Substitutions in a minibinder against TsaE

The target was the tRNA threonylcarbamoyladenosine biosynthesis protein TsaE from Verrucomicrobiaceae.

Target sequence: MSFLPNPNEPLSLASIDATRAAAAELAATLKDGDVVALIGTLGAGKTHFSAGLIAALGSDQHASSPTFSLVNVYRDTTPRVSHFDFYRINSEHELLDLGWDDYLDEGGVVIVEWANKFPSMMPPNTQWFELRPVDDSTREIQRLDTAPEAFTDHD

Starting binder sequence: QNVIDRLLEAMRDFLIEKGYFKGSDETEDAIALYRLAEMIMEREDFEGFLPDREDRLILLEKVRDVLEEEVEKGNKMAKVYLAIIEDQIEELRN

Predicted starting complex, target first:
């Protein structure tokens, strides 16, 4: 059973707790080899959603954005989680130099924030979700049918 | 210039003034800056980055000033960000 199986029917997330609860629902469906792509503007809740996924998969660690490290690996989860943030990656070549292919080949669950920066690098089994801020406390999350267009600074 | 770029620019100027950024490593400063902005807009606790409560309040007020200008220009996303910032300023003052 898929989380948010009907594309274009967004789910309203009234709080950080609601965001983490929705992440736990998705996490319950994830299997070894699954890839989750999270897109959305600044403040959309991507990092809280990622943290919720990692916690629901079994980590006791405080999940933080991998903006500095570019990838954080959680080995205390089941399955293993690799958490990427593409925002600061400058090219597909740089992503390959980080060992992107190796992370995909090693299995586990891969979570990618800002995945639309390099949509062609995402495997065909990628589950795409867009988050957006609605107001000061409310966010929305929506499954996408297909990989979105590549990120541009003018969006 | 988009609203996010304007926010990051104002935050960077303040952080250099207060000594949180040295200005000698623009790549590391830019990464830290973006992460801080992300924490603020997602309402994460950022005391670990800026331990001084007054510095946090001043930073938020500078961000608010940029957002108010962008709202006057009709920027819809600035309106959302402004609401987030105003709530945090009120919480920090209490």
């Amino acid at each position: 059973m898929s989380f948010l199986p009907n594309p274009n029917e967004p789910l309203s997330l009234a709080s950080i707790d609601a965001t983490r609860a929705a992440a736990a629902e998705l996490a319950a469906t994830l299997k070894d080899g699954d890839v989750v792509a999270l897109i959305g503007t600044l403040g959309a809740g991507k990092t809280h959603f990622s943290a919720g996924l990692i916690a629901a998969l079994g980590s006791d660690q405080h999940a933080s954005s991998p903006t500095f490290s570019l990838v954080n690996v959680y080995r205390d989860t089941t399955p293993r989680v690799s958490h990427f943030d593409f925002y600061r990656i400058n090219s597909e070549h740089e992503l390959l130099d980080l060992g992107w292919d190796d992370y995909l080949d090693e299995g586990g669950v891969v979570i990618v924030e800002w995945a639309n920066k390099f949509p062609s690098m995402m495997p065909p089994n990628t589950q795409w979700f867009e988050l957006r801020p609605v107001d000061d406390s409310t966010r929305e999350i929506q499954r996408l049918d297909t990989a979105p267009e590549a990120f541009t600074d003018h969006d | 210039q988009n609203v996010i770029d304007r926010l990051l620019e104002a935050m960077r100027d303040f952080l250099i003034e207060k000594g949180y950024f040295k200005g000698s490593d623009e790549t590391e400063d830019a990464i830290a800056l973006y992460r801080l902005a992300e924490m603020i807009m997602e309402r994460e606790d950022f005391e670990g980055f800026l331990p001084d409560r007054e510095d946090r309040l001043i930073l938020l007020e500078k961000v608010r000033d940029v957002l108010e200008e962008e709202v006057e220009k009709g920027n819809k996303m600035a309106k959302v960000y402004l609401a987030i910032i105003e709530d945090q300023i009120e919480e920090l003052r209490n």

All structures and changes in binding described here were predicted by computation, and none was measured.

Step 1. Relative to the reference (the best design so far, here the starting one), lysine in place of the binder's Ala83 gave an equivalent predicted binder. Ala83, in the fourth helix, only grazed the target's Asp136, whereas the longer lysine packed against it, though without forming a salt bridge. Elsewhere, the binder's Glu42 gained a hydrogen bond to the target's His48 but lost its packing against Gly45, and the binder's Val80 lost touch with the target's Pro133. Gains and losses may have cancelled, and Ala83 was retained.

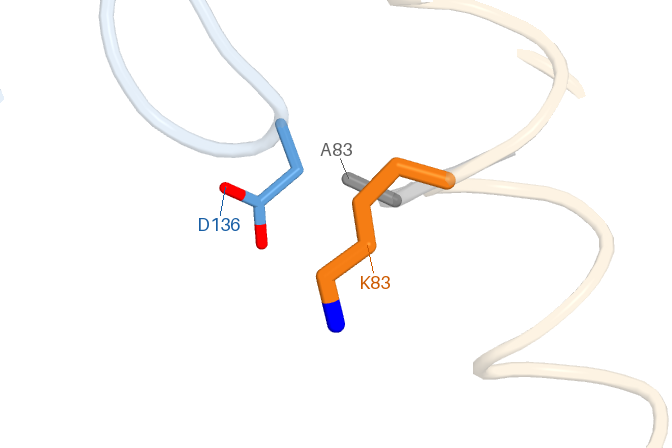
Lysine in place of the binder's Ala83 near the target's Asp136, with the old side chain in gray, the new one in orange and target residues in blue. Only one of the repeated predictions is pictured each time, with dashes for its possible hydrogen bonds; the text follows the consensus of the predictions, so the two can differ.

Step 2. A variant with leucine in place of Ala37 and isoleucine in place of Leu50 was set against the reference, and its predicted binding was inferior. Ala37, in the second helix, had lain at the edge of contact with the target's Leu42, while the binder's loop residue Leu50 had no consistent contact with the target. The variant could not be placed reliably on the target. A larger side chain at position 37 may have crowded Leu42, or the altered branching at position 50 may have disturbed the binder's own packing. Neither substitution was kept.

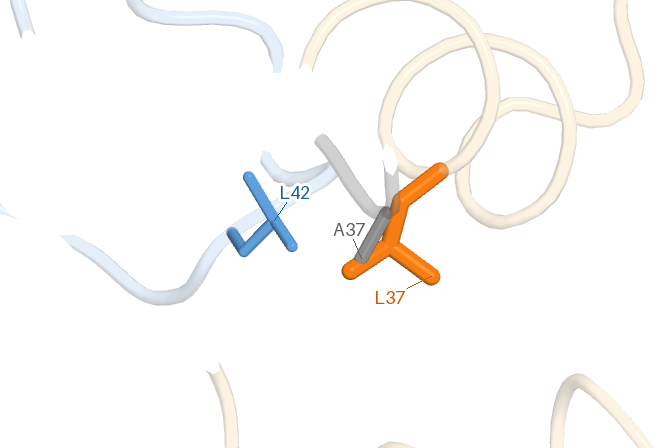
Leucine in place of the binder's Ala37, shown with the target's Leu42.

Step 3. The binder bearing aspartate in place of Ser24, phenylalanine in place of Glu28 and isoleucine in place of Val80 was predicted to stick to the target better than the reference. Glu28, in the second helix, had made no lasting contact, but Phe28 packed against the target's Phe68, an aromatic partner suited to a nonpolar ring. Ile80 covered the same target residues as valine, Pro133, Val134 and Asp135, with a slightly larger side chain. Position 24, in a loop, stayed out of contact, and the binder's Asn2 lost a hydrogen bond to the backbone of the target's Asp153. The new ring contact was a plausible contributor, but the substitutions were not separated. All three were carried into the new reference.

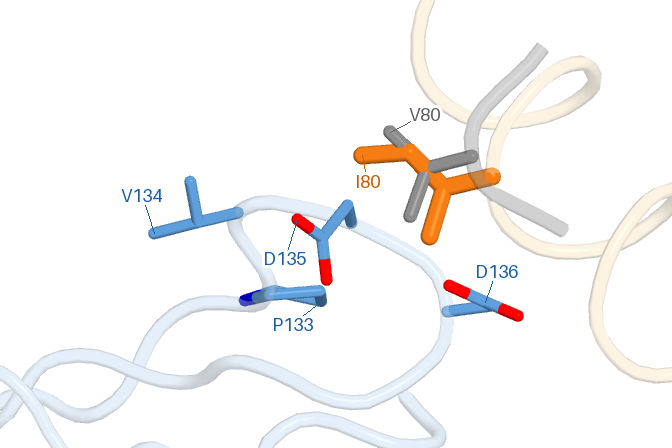
Isoleucine in place of the binder's Val80, shown with the target's Pro133, Val134, Asp135 and Asp136.

Step 4. A single change was made, leucine in place of Ile80, and the predicted outcome was a large decline in binding. Ile80 had rested on the target's Pro133, Val134 and Asp135, whereas the leucine variant had no dependable bound arrangement. The two side chains are equal in size and similarly hydrophobic, so shape was the likely cause. Isoleucine, like the earlier valine, branches at the carbon next to the backbone, while leucine branches one carbon farther out and may have fitted this surface poorly. Ile80 was retained.

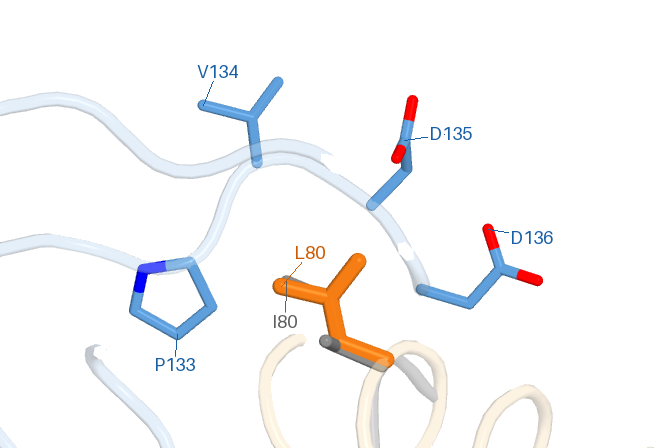
Leucine in place of the binder's Ile80, shown with the target's Pro133, Val134, Asp135 and Asp136.

Step 5. With glutamate in place of Phe49, predicted binding moved steeply downward. This loop residue of the binder had only brushed the target's Phe68, yet without it no convincing complex was obtained. So marginal a contact hardly explained the size of the loss. The ring may also have supported the binder's own structure, and a carboxylate would be a poor replacement in nonpolar surroundings. Phe49 was kept.

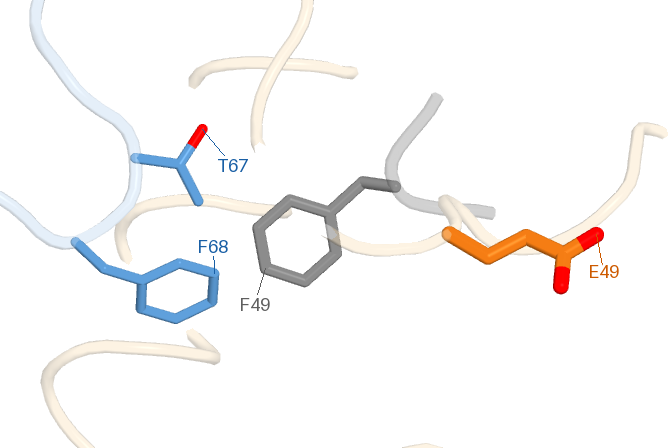
Glutamate in place of the binder's Phe49, with the variant laid onto the earlier design's pose beside the target's Thr67 and Phe68.

Step 6. Leucine in place of Ala32, together with glutamate in place of Met41, made the binder stick far less tightly in the prediction. Both positions lay in the second helix, where Ala32 had packed against the target's Phe68 and Met41 against its Leu42. The variant's position on the target was left uncertain. Leucine may have been too bulky for a space that alanine filled, and glutamate would have brought a charge against a hydrophobic side chain. Either could account for the result, and both were discarded.

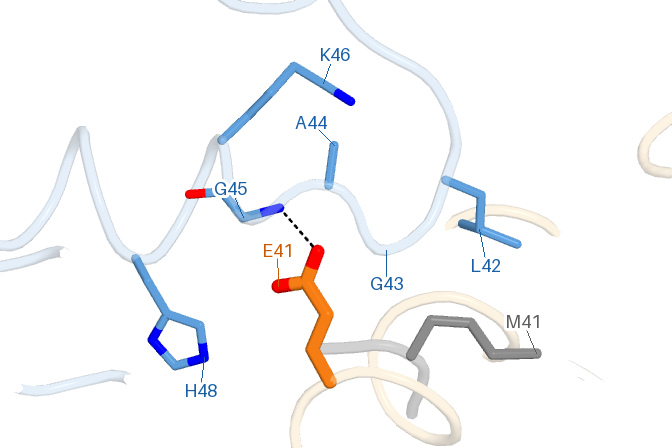
Glutamate in place of the binder's Met41, shown with the target's Leu42, Gly43, Ala44, Gly45, Lys46 and His48.

Step 7. Relative to the reference, tyrosine in place of Ile31 and leucine in place of Met77 gave a better predicted binder. In the second helix, Ile31 had packed against the target's Phe68 and Arg88, and of these Tyr31 kept Arg88. In the fourth helix, Met77 had reached the target's Thr41 and Pro133, and Leu77 kept Thr41. The binder's Ala37 settled against the target's Leu42, while its Ala32 left the target's Phe68 and its Glu38 lost a hydrogen bond to the target's Ser65. An aromatic ring can lie favorably along an arginine, but these mixed changes did not clearly explain the gain. Both substitutions entered the new reference.

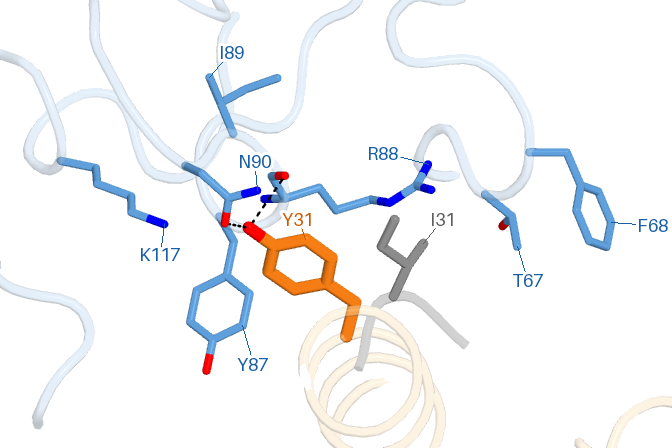
Tyrosine in place of the binder's Ile31, shown with the target's Thr67, Phe68, Tyr87, Arg88, Ile89, Asn90 and Lys117.

Step 8. A variant with isoleucine in place of Tyr31 and glycine in place of Glu44 was compared with the reference, and its computed binding was inferior. Ile31 regained the target's Phe68 while still touching Arg88. The binder's loop residue Glu44 had been in faint contact with the target's Thr47 and His48, and glycine made no consistent contact. The result agreed with a preference for tyrosine at position 31, but glycine could equally have loosened the loop. Tyr31 and Glu44 remained.

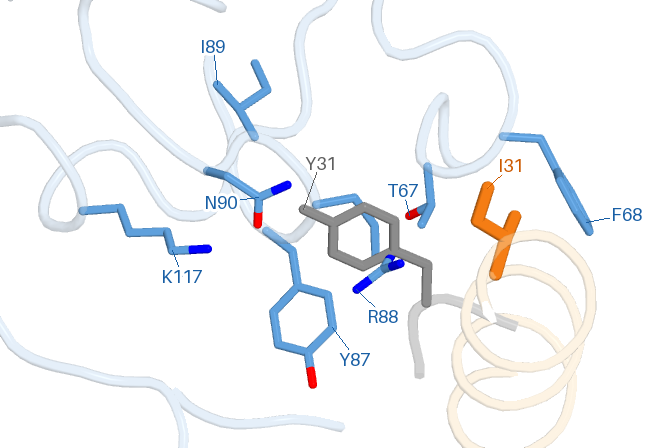
Isoleucine in place of the binder's Tyr31, shown with the target's Thr67, Phe68, Tyr87, Arg88, Ile89, Asn90 and Lys117.

Step 9. The binder bearing phenylalanine in place of both Tyr34 and Tyr81 was predicted to stick worse than the reference. Phe34, in the second helix, still packed against the target's Leu42, Tyr87 and Trp114, but lacked the tyrosine's hydrogen bond to Trp114. Phe81, in the fourth helix, likewise stayed on Leu42 but no longer bonded to its backbone. Because the packing partners were preserved, the loss pointed to the hydroxyl groups, although their separate contributions were unknown. Both tyrosines were kept.

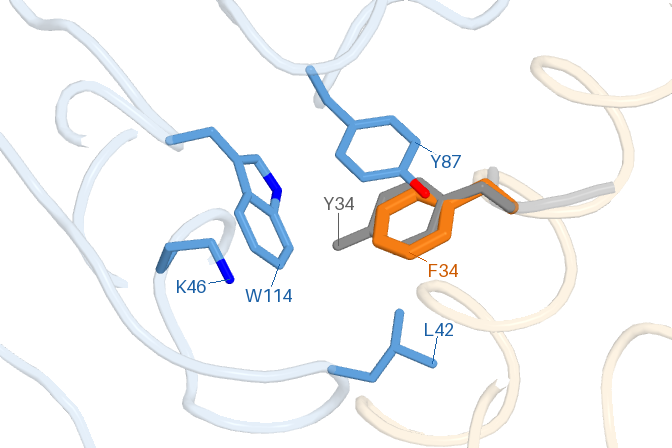
Phenylalanine in place of the binder's Tyr34, shown with the target's Leu42, Lys46, Tyr87 and Trp114.

Step 10. The next change was histidine in place of Leu77, and the modelled outcome was a large decline in binding. Histidine packed against the target's Thr41 just as leucine had, so the contacts did not explain the result. The position had accommodated methionine and leucine, which suggested that a nonpolar aliphatic chain suited it better than a rigid, polar ring. Leu77 was retained.

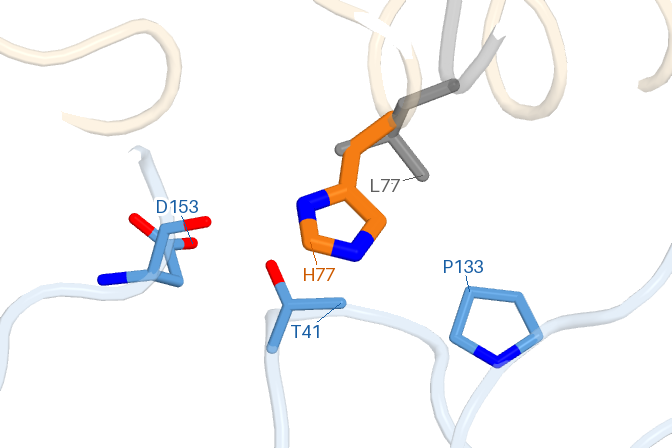
Histidine in place of the binder's Leu77, shown with the target's Thr41, Pro133 and Asp153.

Step 11. With lysine in place of Glu44, threonine in place of Ile80 and tryptophan in place of Tyr81, predicted binding fell sharply. No trustworthy binding mode emerged. Lysine reversed the charge near the target's Thr47 and His48. Threonine kept the branching of isoleucine but offered a smaller, more polar surface to the target's Pro133, Val134 and Asp135. Tryptophan added bulk beside the target's Leu42 and removed the hydroxyl suited to bonding with its backbone. The loss could not be assigned to any one substitution, and none was kept.

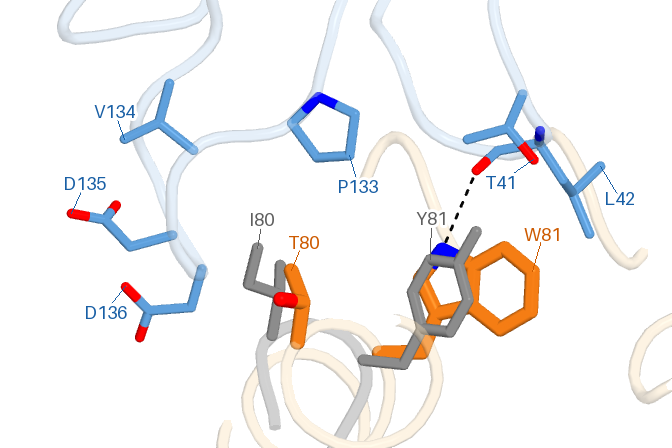
Threonine in place of the binder's Ile80 and tryptophan in place of its Tyr81, shown with the target's Thr41, Leu42, Pro133, Val134, Asp135 and Asp136.

Step 12. Aspartate in place of Glu38 made the binder stick more tightly in the prediction. Glu38, in the second helix, had packed against the target's Leu42 while holding its negative charge close to the target's Asp85 and Glu113. Aspartate, shorter by one methylene group, kept the packing, avoided that close approach and formed a hydrogen bond to the backbone of the target's Gly43. The charge was unchanged, so the gain probably came from its placement, away from other carboxylates and toward a backbone donor. This variant became the reference.

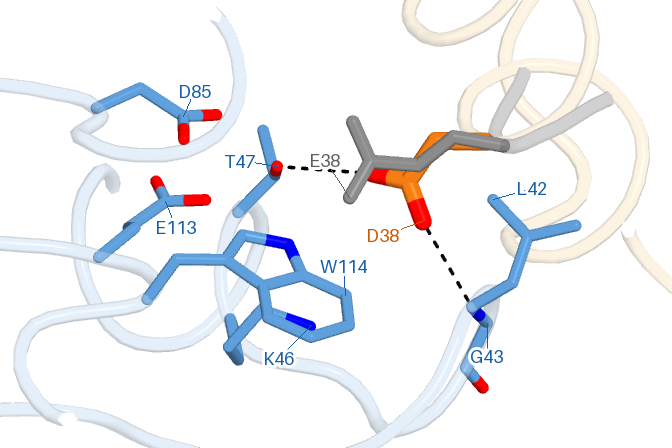
Aspartate in place of the binder's Glu38, shown with the target's Leu42, Gly43, Lys46, Thr47, Asp85, Glu113 and Trp114.

Step 13. Relative to the reference, lysine in place of Arg35 and isoleucine in place of Glu44 gave a better predicted binder. Arg35, in the second helix, had only skimmed the target's Thr47, Ser65, Pro66, Thr67 and Asp85, whereas Lys35 formed a salt bridge with Asp85. Ile44 packed against the target's Thr47 and His48, which glutamate had scarcely reached. The binder's Tyr31 traded packing on the target's Thr67 and a hydrogen bond to the Pro66 backbone for packing on Phe68 and Asp85, and the binder's Ala32 returned to Phe68. The charge pairing and the added nonpolar contact could each have helped, and both substitutions were carried forward.

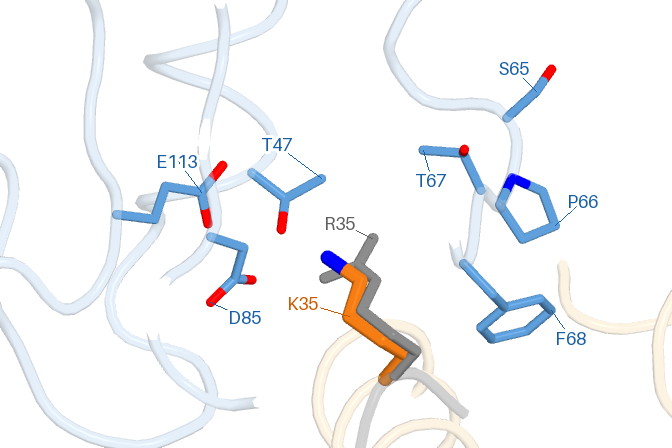
Lysine in place of the binder's Arg35, shown with the target's Thr47, Ser65, Pro66, Thr67, Phe68, Asp85 and Glu113.

Step 14. A variant with valine in place of Ile4 and lysine in place of Ala83 was set against the reference, and its predicted binding was essentially indistinguishable. Val4, in the first helix, packed against the target's Leu42 as isoleucine had, and Lys83 touched the target's Asp136, as alanine by now also did. The binder's Met41 lost a backbone hydrogen bond to the target's Arg139. As in step 1, lysine near Asp136 brought no evident benefit. The reference was unchanged.

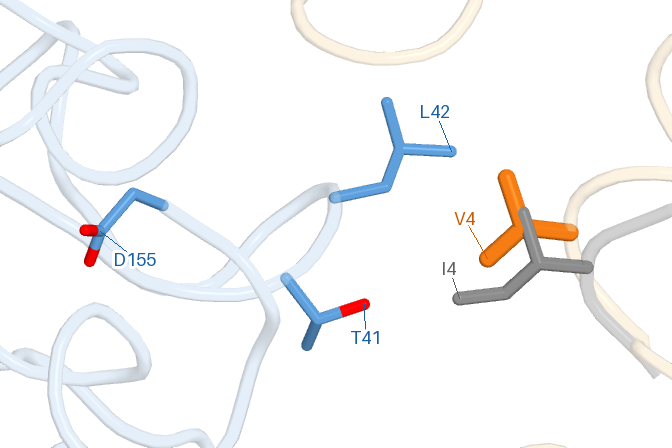
Valine in place of the binder's Ile4, shown with the target's Thr41, Leu42 and Asp155.

Step 15. The binder bearing arginine in place of Lys35 and asparagine in place of Asp87 was predicted to stick about as well as the reference. Arg35 gave up the salt bridge with the target's Asp85, but hydrogen-bonded to Thr47 and packed against Phe68. In the fourth helix, Asn87 replaced a close approach of like charges with a hydrogen bond to the target's Asp136. The binder's Tyr31 gained a hydrogen bond to the target's Asp85 and its Leu77 gained packing on Thr41, but its Arg43 lost a salt bridge with Asp136. These exchanges appeared to balance, and neither substitution was adopted.

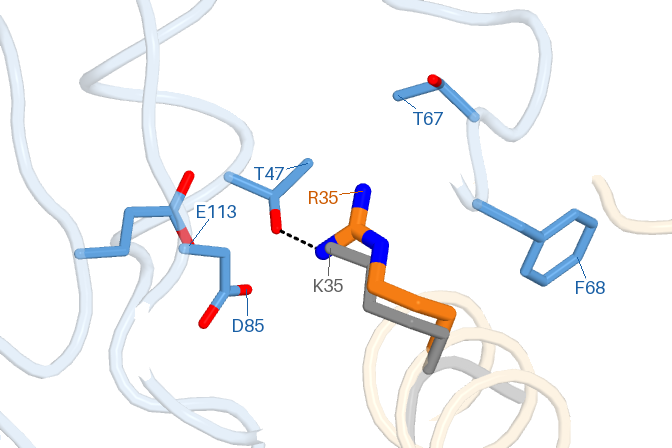
Arginine in place of the binder's Lys35, shown with the target's Thr47, Thr67, Phe68, Asp85 and Glu113.

The best design was the one from step 13, which carried Asp24, Phe28, Tyr31, Lys35, Asp38, Ile44, Leu77 and Ile80. It was predicted to bind far better than the starting design, and its interface was modelled with confidence.

Final binder sequence: QNVIDRLLEAMRDFLIEKGYFKGDDETFDAYALYKLADMIMERIDFEGFLPDREDRLILLEKVRDVLEEEVEKGNKLAKIYLAIIEDQIEELRN

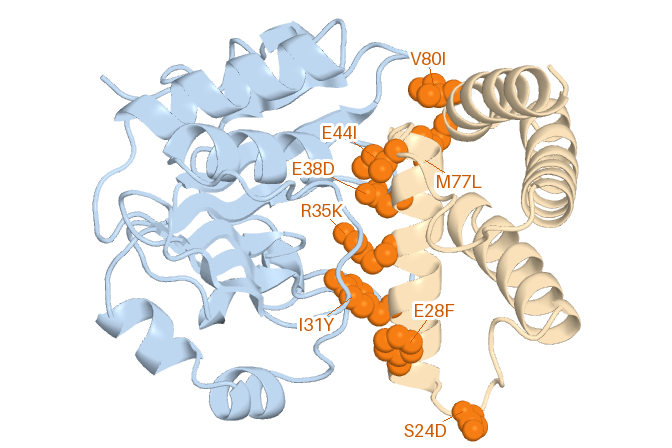
The whole final complex, with the target in pale blue, the binder in pale orange and the side chains that differ from the start as orange spheres.

Overall, the predictions favored close nonpolar packing around the target's Leu42, supplied by the binder's Ile4, Leu7, Tyr34, Ala37, Met41 and Tyr81, with the tyrosines also hydrogen-bonding to the target's Trp114 and Leu42 backbone. The target's Phe68 was covered by the binder's Phe28, Tyr31, Ala32 and Phe49. Its Pro133 to Asp135 stretch suited a nonpolar residue branched next to the backbone at binder position 80, and aliphatic side chains were preferred to histidine at position 77.

Among polar contacts, the predictions favored a short acid at binder position 38, reaching the target's Gly43 backbone while avoiding Asp85 and Glu113. The binder's Glu42 bonded to the target's backbone from Gly45 to His48, and its Arg43 paired with Asp136, although neither was varied. Lys35, facing the target's Asp85, and Ile44, against Thr47 and His48, were favored as a pair. The clearest substitutions to avoid were leucine at position 80, glutamate at 49 and histidine at 77. Added bulk at 32, 37 or 81, a charge at 41, glycine or lysine at 44, threonine at 80 and removal of the tyrosine hydroxyls were also disfavored, but only in combination with other changes.